The target was a MarR family transcriptional regulator from Vibrio, or possibly one domain of it. The binder was an antibody Fv, and the site spanned several of the target's helices and nearby strands and loops. Every structure and binding outcome here was computed, not measured.

Target: MKQSRLRDNHKPIYAILWLLERSGGPDKPVPSSTLANLIERSVMTYELNRKNYNRTCRTLVEHGMLARIRDSHNGRVFFNLTDKSREIAEQCFLDVFNMPLEAFLRGE

Starting design: VH: EVHLQQSGPELVKPGASVKMSCKTSGYISILSDIHWMKQSHGKSLEWIGGINLSFRLKTYNQKFKVRATLTVGRSSSTAYMDLRSLTSEDSAVYYCVRIDEDDDPLPGVWGAGTTVTVSS VL: DIVLTQSPGSLTVSLGQRATISCRASESISDDGYKYLHWYQQKPGQSPKLLIYRASNLAFGIPARFNGSGSGTDFALTINPVEADDVATYFCQQYFQSPITFGGGTKLEIK

This is the structural model for those sequences.
Amino acid sequence: MKQSRLRDNHKPIYAILWLLERSGGPDKPVPSSTLANLIERSVMTYELNRKNYNRTCRTLVEHGMLARIRDSHNGRVFFNLTDKSREIAEQCFLDVFNMPLEAFLRGE
Amino acid sequence: EVHLQQSGPELVKPGASVKMSCKTSGYISILSDIHWMKQSHGKSLEWIGGINLSFRLKTYNQKFKVRATLTVGRSSSTAYMDLRSLTSEDSAVYYCVRIDEDDDPLPGVWGAGTTVTVSS
Amino acid sequence: DIVLTQSPGSLTVSLGQRATISCRASESISDDGYKYLHWYQQKPGQSPKLLIYRASNLAFGIPARFNGSGSGTDFALTINPVEADDVATYFCQQYFQSPITFGGGTKLEIK
């Protein structure tokens, strides 16, 4: 059985947002550029394609899996998890990092 | 206030490795990163890679990935870059740059640079 | 990789004149109004110094004679009037897409 990597693009997004939410405190939106950078550092065997990332985020917002906030003054885009994506975020973290969050933070 | 202190200059032979350090001061958040830049004499800058100080998550410019290793010390206040298999083309000034990703704008604070000279 | 092409490679102007430096990206580095471009000034023996962030915003302490403009793939740095202290090399930098890349630089000289 071979697993398609391309069909699981959403998991790194949820995993990093869950890491940041659980480490930095609740309800602090994450800049899109920061999220992309941390995803690339954590999960990619090649450089992240920013346009594909942007398209995935738009799709997740449309499906209610990400909350999108745009700063009207400078155009900066931020994301948070929603209640729907929080339900699966811990499992996505485990799938991406192959360890529970508590072990990840202790192994630093 | 953020300050960066980089290790002193290095004079090494071809084939050697060098490990340089970048110590940052000030508050370190979960979004605090150190990036490394190379500048050969009289040329532009090249990004080598970046590392998050708290989570030690890192990425590399593919050009450097085989020969460069980014790490963070136990306290999260010192970042290191180990550059291996040096040639004369690696003679350059290497800057560390601290970027706190939760700030706007994100241009960062630059270290003074570490000069590496590879003499044959 | 996003290639940033600066022009000209070097520029000689008289004191008090206008200098314009172009930076062209191989693909758009603007997204939803956000412009992922910085300009730096570098004098010999020094670290790069931030001049302009997000294409058009002056960094703290930078004189108003520096101006940044552009969007998408085409950006410019204008220095008007050029003063003696402006002799330096100028770089554009994008951070839209990894790897972070820099333009080749433009050396500004007075004469």

Numbering runs sequentially along each chain, not by an antibody scheme. Binder residues are marked VH or VL, and unmarked residues are the target's.

## Trial 1: VH D102G and D103Y

In CDR-H3, VH Asp102 grazed Arg76, and VH Asp103 made a backbone hydrogen bond to it. The pair came out level with the starting design, which remained the running best. Both new residues made backbone bonds to Arg76 and the tyrosine packed on Phe78, but lost hydrogen bonds to Thr34, Asn37 and Asn74 may have offset this.

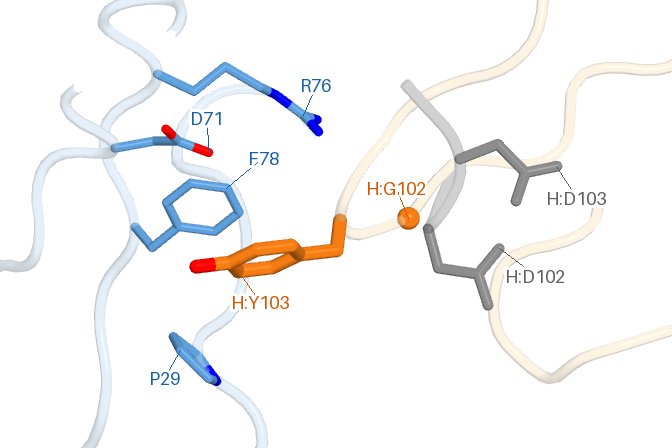
VH D102G and D103Y near Arg76 and Phe78, with old side chains gray, new ones orange and target residues blue. In every panel, a dashed line is a polar contact in that particular model; the discussion ignores those that don't recur across predictions.

## Trial 2: VL D31S and F96D

VL Asp31 in CDR-L1 brushed Asn54, while VL Phe96 in CDR-L3 packed against Arg50 and made a backbone hydrogen bond to it. The substitutions were predicted to destabilize the complex greatly. No reliable pose emerged, so losing the ring's packing is only a possible cause.

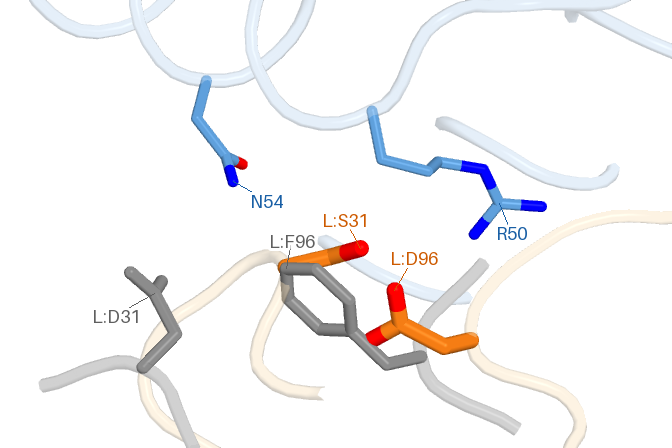
VL D31S and F96D with Arg50 and Asn54.

## Trial 3: VH I51P and VL Y34W

VH Ile51 in CDR-H2 hardly reached Arg41, and VL Tyr34 in CDR-L1 rested on Arg76. This variant fell far behind in the prediction and could not be placed confidently. Proline may have distorted the backbone, or tryptophan may have fitted poorly.

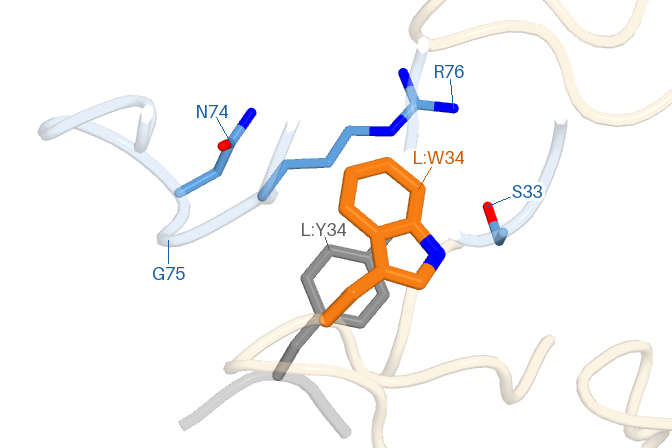
VL Y34W near Asn74, Gly75 and Arg76.

## Trial 4: VH D33S and VL F96L

VH Asp33 in CDR-H1 formed a salt bridge with Arg41, and VL Phe96 lay against Arg50. A much weaker binder was expected. Serine made no lasting contact, and leucine kept the backbone bond to Arg50 without the packing. Either loss could have been costly.

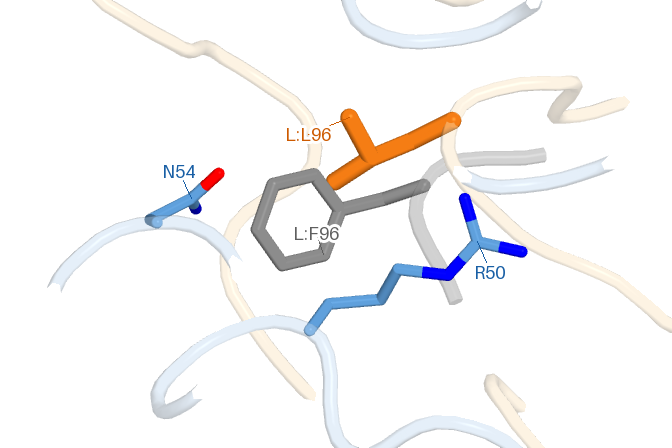
VL F96L beside Arg50 and Asn54.

## Trial 5: VH L57V and VL F96R

VH Leu57 in CDR-H2 packed on Arg41 and Phe104, and VL Phe96 on Arg50. The prediction put this pair far behind, without a dependable pose. Valine has less reach than leucine, and the new arginine may have repelled Arg50.

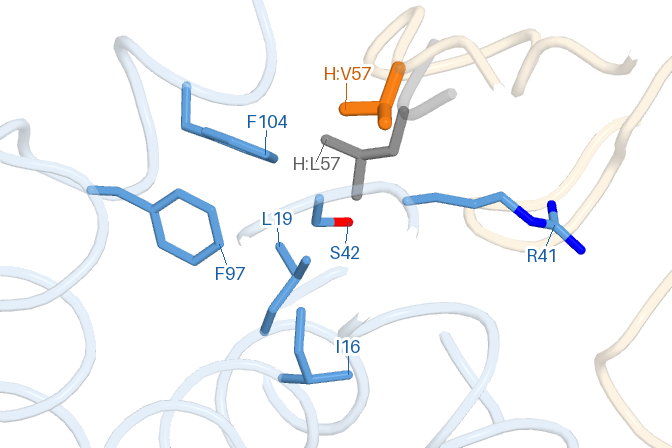
VH L57V near Leu19, Arg41 and Phe104.

## Trial 6: VL Y36F and R54K

VL Tyr36 in CDR-L1 skimmed Arg50, as VL Arg54 in CDR-L2 did Asn74. These conservative substitutions were predicted to destabilize the complex. Phenylalanine stayed marginal, lysine had no steady partner, and VH Asp104 stopped packing on Arg76. Such small shifts offered no clear explanation.

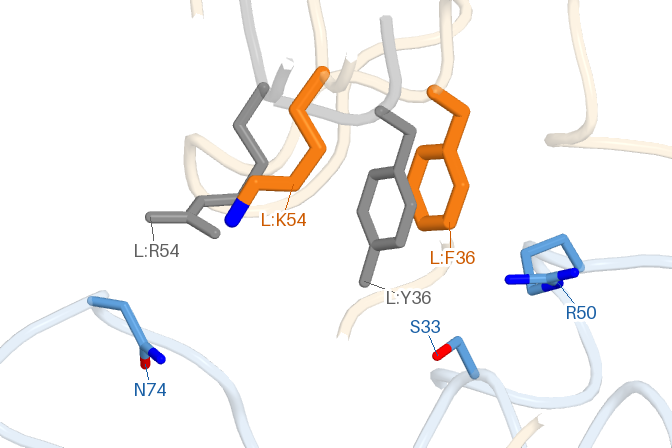
VL Y36F and R54K with Ser33, Arg50 and Asn74.

## Trial 7: VH F55R and VL Y34H

VH Phe55 in CDR-H2 nestled among Leu19, Leu20, Ser23, Phe104 and Leu105, while VL Tyr34 leaned on Arg76. The variant was expected to bind far more weakly and had no trustworthy pose. A charge in that largely hydrophobic patch was a plausible cause, though histidine may have contributed.

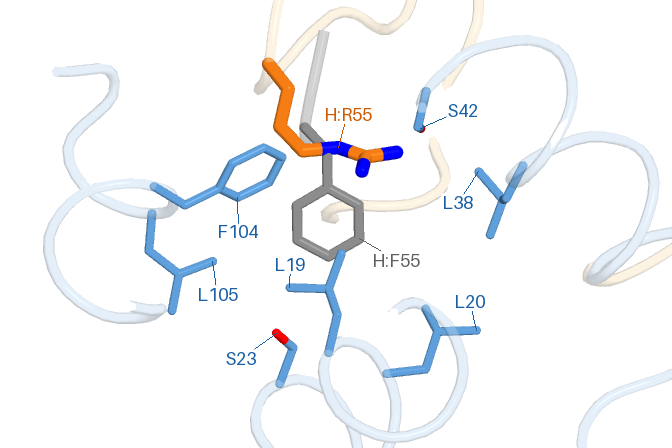
VH F55R among Leu19, Leu20, Phe104 and Leu105.

## Trial 8: VH L31F and F55W

VH Leu31 in CDR-H1 packed on Leu20 and Thr34, beside the patch occupied by VH Phe55. The bulkier pair came out behind in the prediction. The new phenylalanine kept leucine's partners, but tryptophan gave up Ser23, Phe104 and Leu105 while gaining Leu38, suggesting a poorer fit.

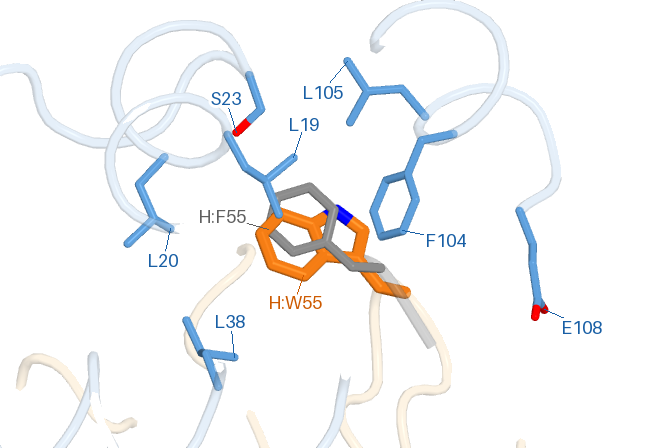
VH F55W near Leu19, Leu20, Leu38 and Phe104.

## Trial 9: VH D102E and VL Y34E

VH Asp102 lightly touched Arg76, on which VL Tyr34 packed. The pair was predicted to stabilize the complex and became the running best. The new glutamates only grazed Arg76 and Gly75, respectively, but VL Asp31 and VL Asp32 gained salt bridges with Arg58. Extra negative charge may have suited this arginine-rich surface, although neither substitution was tested alone.

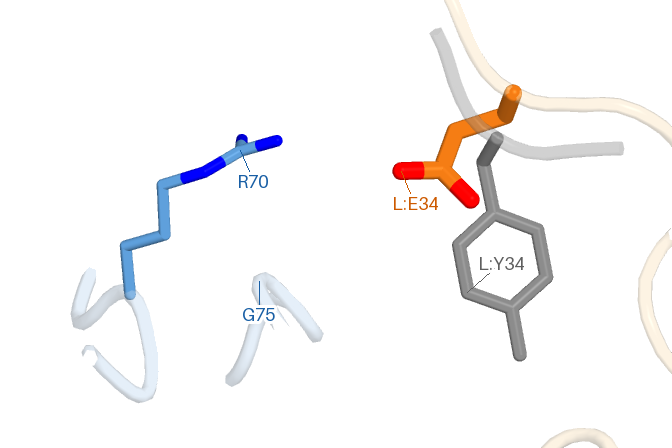
VL Y34E near Arg70 and Gly75.

## Trial 10: VL E34W and S98Y

VL Glu34 sat at the edge of Gly75, and VL Ser98 in CDR-L3 hydrogen-bonded to Glu40. The result trailed the running best by a wide margin in the prediction. Tryptophan packed on Arg76, while tyrosine packed on Glu40 and Arg41 and bonded to the latter. That apparently could not compensate for losing the Glu40 hydrogen bond and the Arg58 salt bridges.

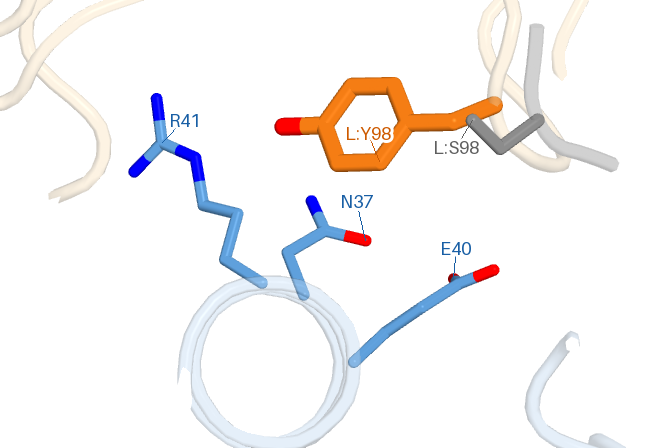
VL S98Y beside Asn37, Glu40 and Arg41.

## Trial 11: VH L57D and D103P

VH Leu57 lay against Arg41 and Phe104, and VH Asp103 now only brushed Arg76. Severe destabilization was predicted, with no reliable pose. Aspartate may have been too polar beside Phe104, or proline may have constrained CDR-H3.

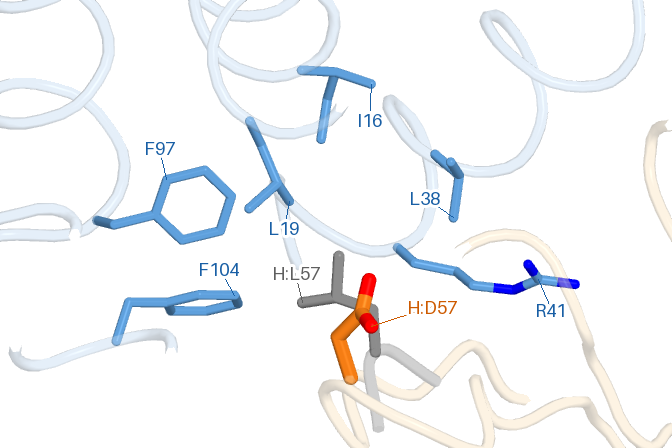
VH L57D near Leu19, Arg41 and Phe104.

## Trial 12: VH G50L and VL D31L

VH Gly50 in CDR-H2 lay just within reach of Arg41. VL Asp31 hydrogen-bonded to Asn54 and paired with Arg58. The variant was expected to be a far weaker binder, and its placement was uncertain. Leucine could have crowded the glycine's position, and it could not reproduce the aspartate's polar bonds.

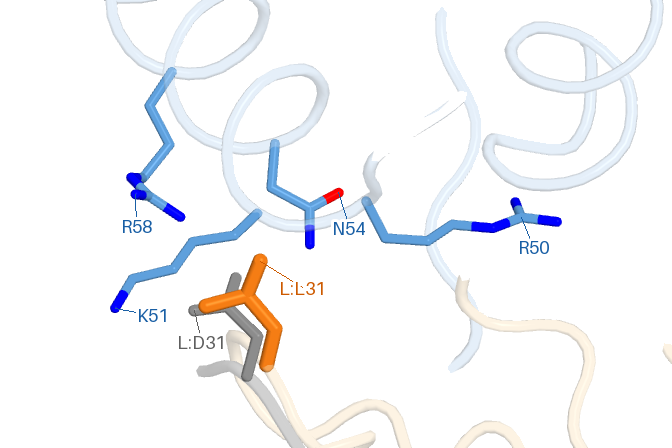
VL D31L near Asn54 and Arg58.

## Trial 13: VL Y36D and Y95S

VL Tyr36 now packed on Arg50 and hydrogen-bonded to Asn54, while VL Tyr95 in CDR-L3 made a backbone bond to Arg50. The pair came out ahead in the prediction and became the running best. Aspartate formed a salt bridge with Arg50, which serine scarcely touched. The charge pairing probably helped, and the smaller serine may have made room for it.

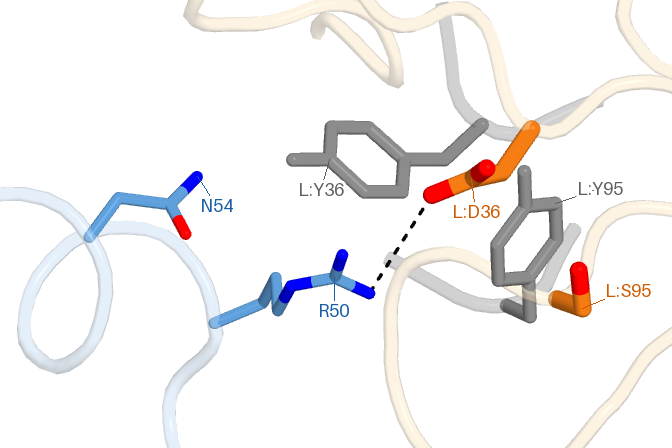
VL Y36D and Y95S around Arg50 and Asn54.

## Trial 14: VH D33E and L57F

VH Asp33 paired with Arg41, and VH Leu57 packed on Arg41 and Phe104. Predicted stability was essentially unchanged, so the running best stood. Glutamate kept the salt bridge, and phenylalanine additionally reached Leu19 and Ser42. However, VH Phe55 lost Phe104 and Leu105, as though the rings competed for space.

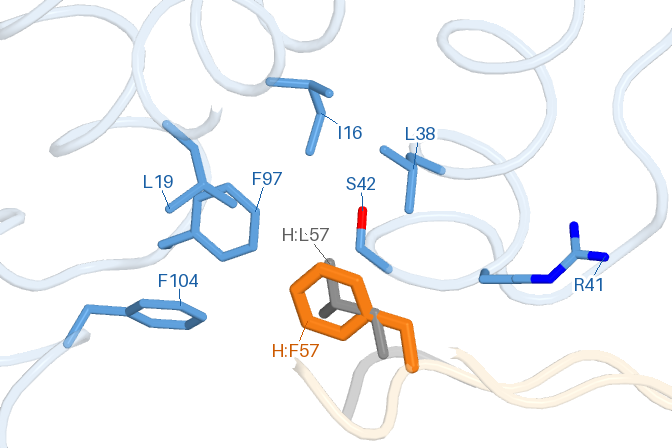
VH L57F among Leu19, Arg41, Ser42 and Phe104.

## Trial 15: VH I30D and D33E

VH Ile30 in CDR-H1 packed on Leu20 and Ser23, and VH Asp33 held Arg41. A weaker binder was expected from this combination. The salt bridge survived, but the new aspartate only grazed the isoleucine's partners and Gly24, and VH Leu57 lost Phe104. Reduced hydrophobic packing may have been responsible.

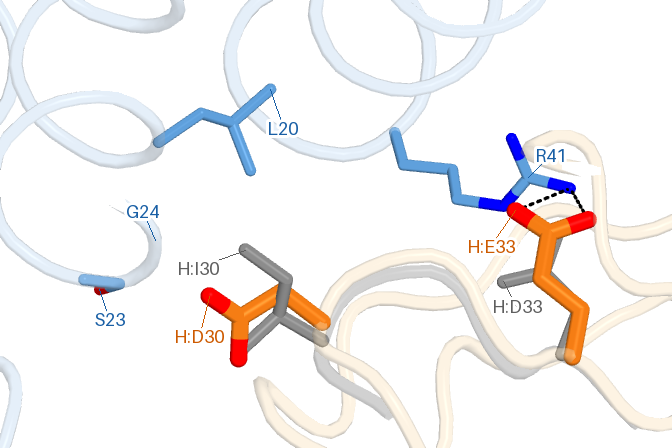
VH I30D and D33E with Leu20, Ser23 and Arg41.

## Trial 16: VH I30D and L31Y

VH Ile30 rested on Leu20 and Ser23, and VH Leu31 now packed only on Thr34. The prediction was about even, leaving the running best in place. This time aspartate paired with Arg22 and hydrogen-bonded to Ser23, while tyrosine covered Leu20, Lys28, Pro31 and Thr34. Together these may have made up for the isoleucine's packing.

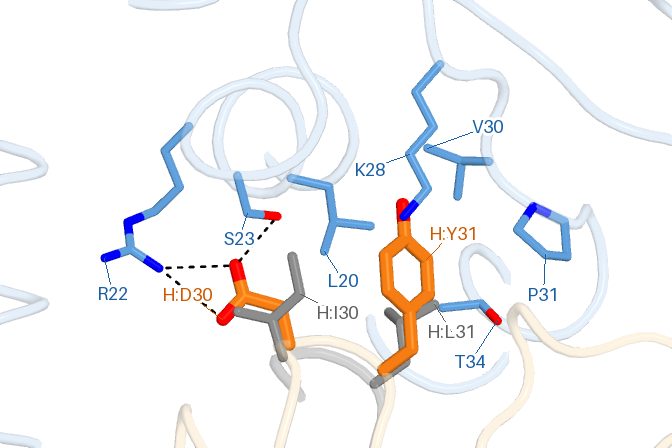
VH I30D and L31Y near Leu20, Arg22, Lys28 and Pro31.

## Trial 17: VL S95Y and F96L

VL Ser95 skimmed Arg50, while VL Phe96 packed on Arg50 and Lys51 and made a backbone bond to Arg50. The pair landed far behind in the prediction. The restored tyrosine packed on Asn37, and leucine kept only the Arg50 packing. VL Asp36 and VL Gln97 also lost their bonds to Arg50, suggesting that the whole arrangement had loosened.

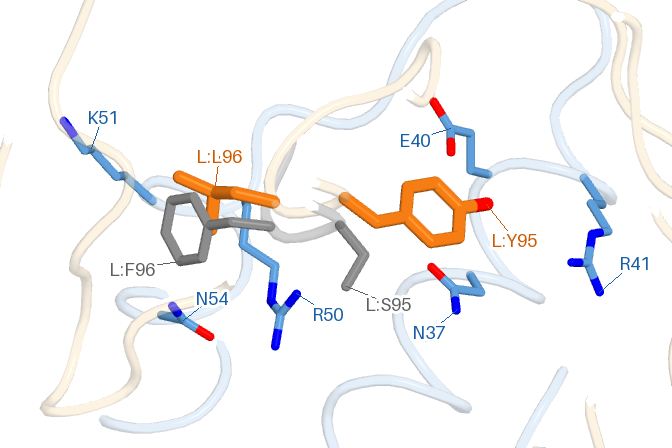
VL S95Y and F96L near Asn37, Arg50 and Lys51.

## Trial 18: VH F55T and VL D31T

VH Phe55 filled the hydrophobic patch, and VL Asp31 engaged Asn54 and Arg58. The substitutions were predicted to destabilize the complex sharply. VH Thr55 packed only on Phe104, and VL Thr31 hardly reached its partners. Lost packing and lost charge pairing probably both mattered.

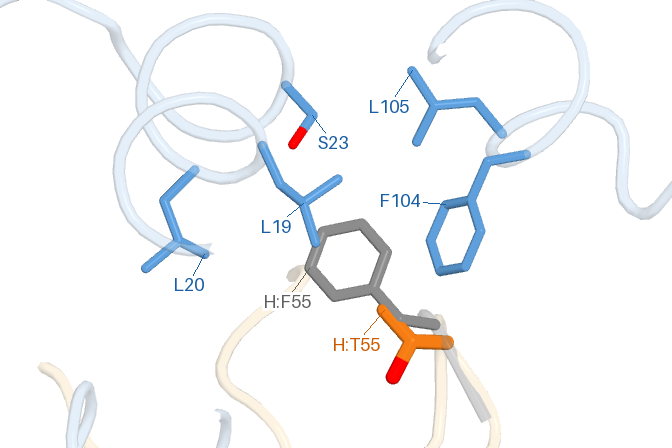
VH F55T near Leu19, Leu20, Phe104 and Leu105.

## The final design

The best design came from trial 13 and carried VH D102E with VL Y34E, Y36D and Y95S. It was expected to be a much stronger binder than the start, with moderate confidence in the modelled interface. In that model, VL Glu34 also formed a salt bridge with Arg50 and touched Arg76 and Val77.

Final design: VH: EVHLQQSGPELVKPGASVKMSCKTSGYISILSDIHWMKQSHGKSLEWIGGINLSFRLKTYNQKFKVRATLTVGRSSSTAYMDLRSLTSEDSAVYYCVRIDEEDDPLPGVWGAGTTVTVSS VL: DIVLTQSPGSLTVSLGQRATISCRASESISDDGEKDLHWYQQKPGQSPKLLIYRASNLAFGIPARFNGSGSGTDFALTINPVEADDVATYFCQQSFQSPITFGGGTKLEIK

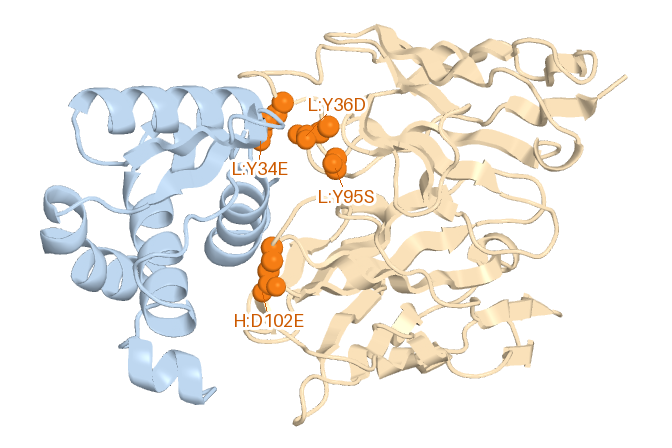
The final complex, with the target pale blue, the binder pale orange and the substituted side chains as orange spheres.

## What this target wants

Because substitutions came in pairs, preferences at single positions are inferences. On the hydrophobic side, the predictions favored VH Phe55 against Leu19, Leu20, Phe104 and Leu105, supported by leucine or phenylalanine at VH 57. Beside them, Arg41 called for an acid at VH 33.

On the basic side, they favored acids at VL 31, 32, 34 and 36, facing Arg50, Arg58 and Arg68. VL Phe96 against Arg50 and Lys51, and small serines at VL 95 and 98, completed the arrangement.

The predictions argued against replacing VH Phe55 or VL Phe96, since every variant that did so fell behind. They also discouraged removing the charge at VH 33 or VL 31, placing tryptophan at VL 34, and introducing proline at VH 51 or 103.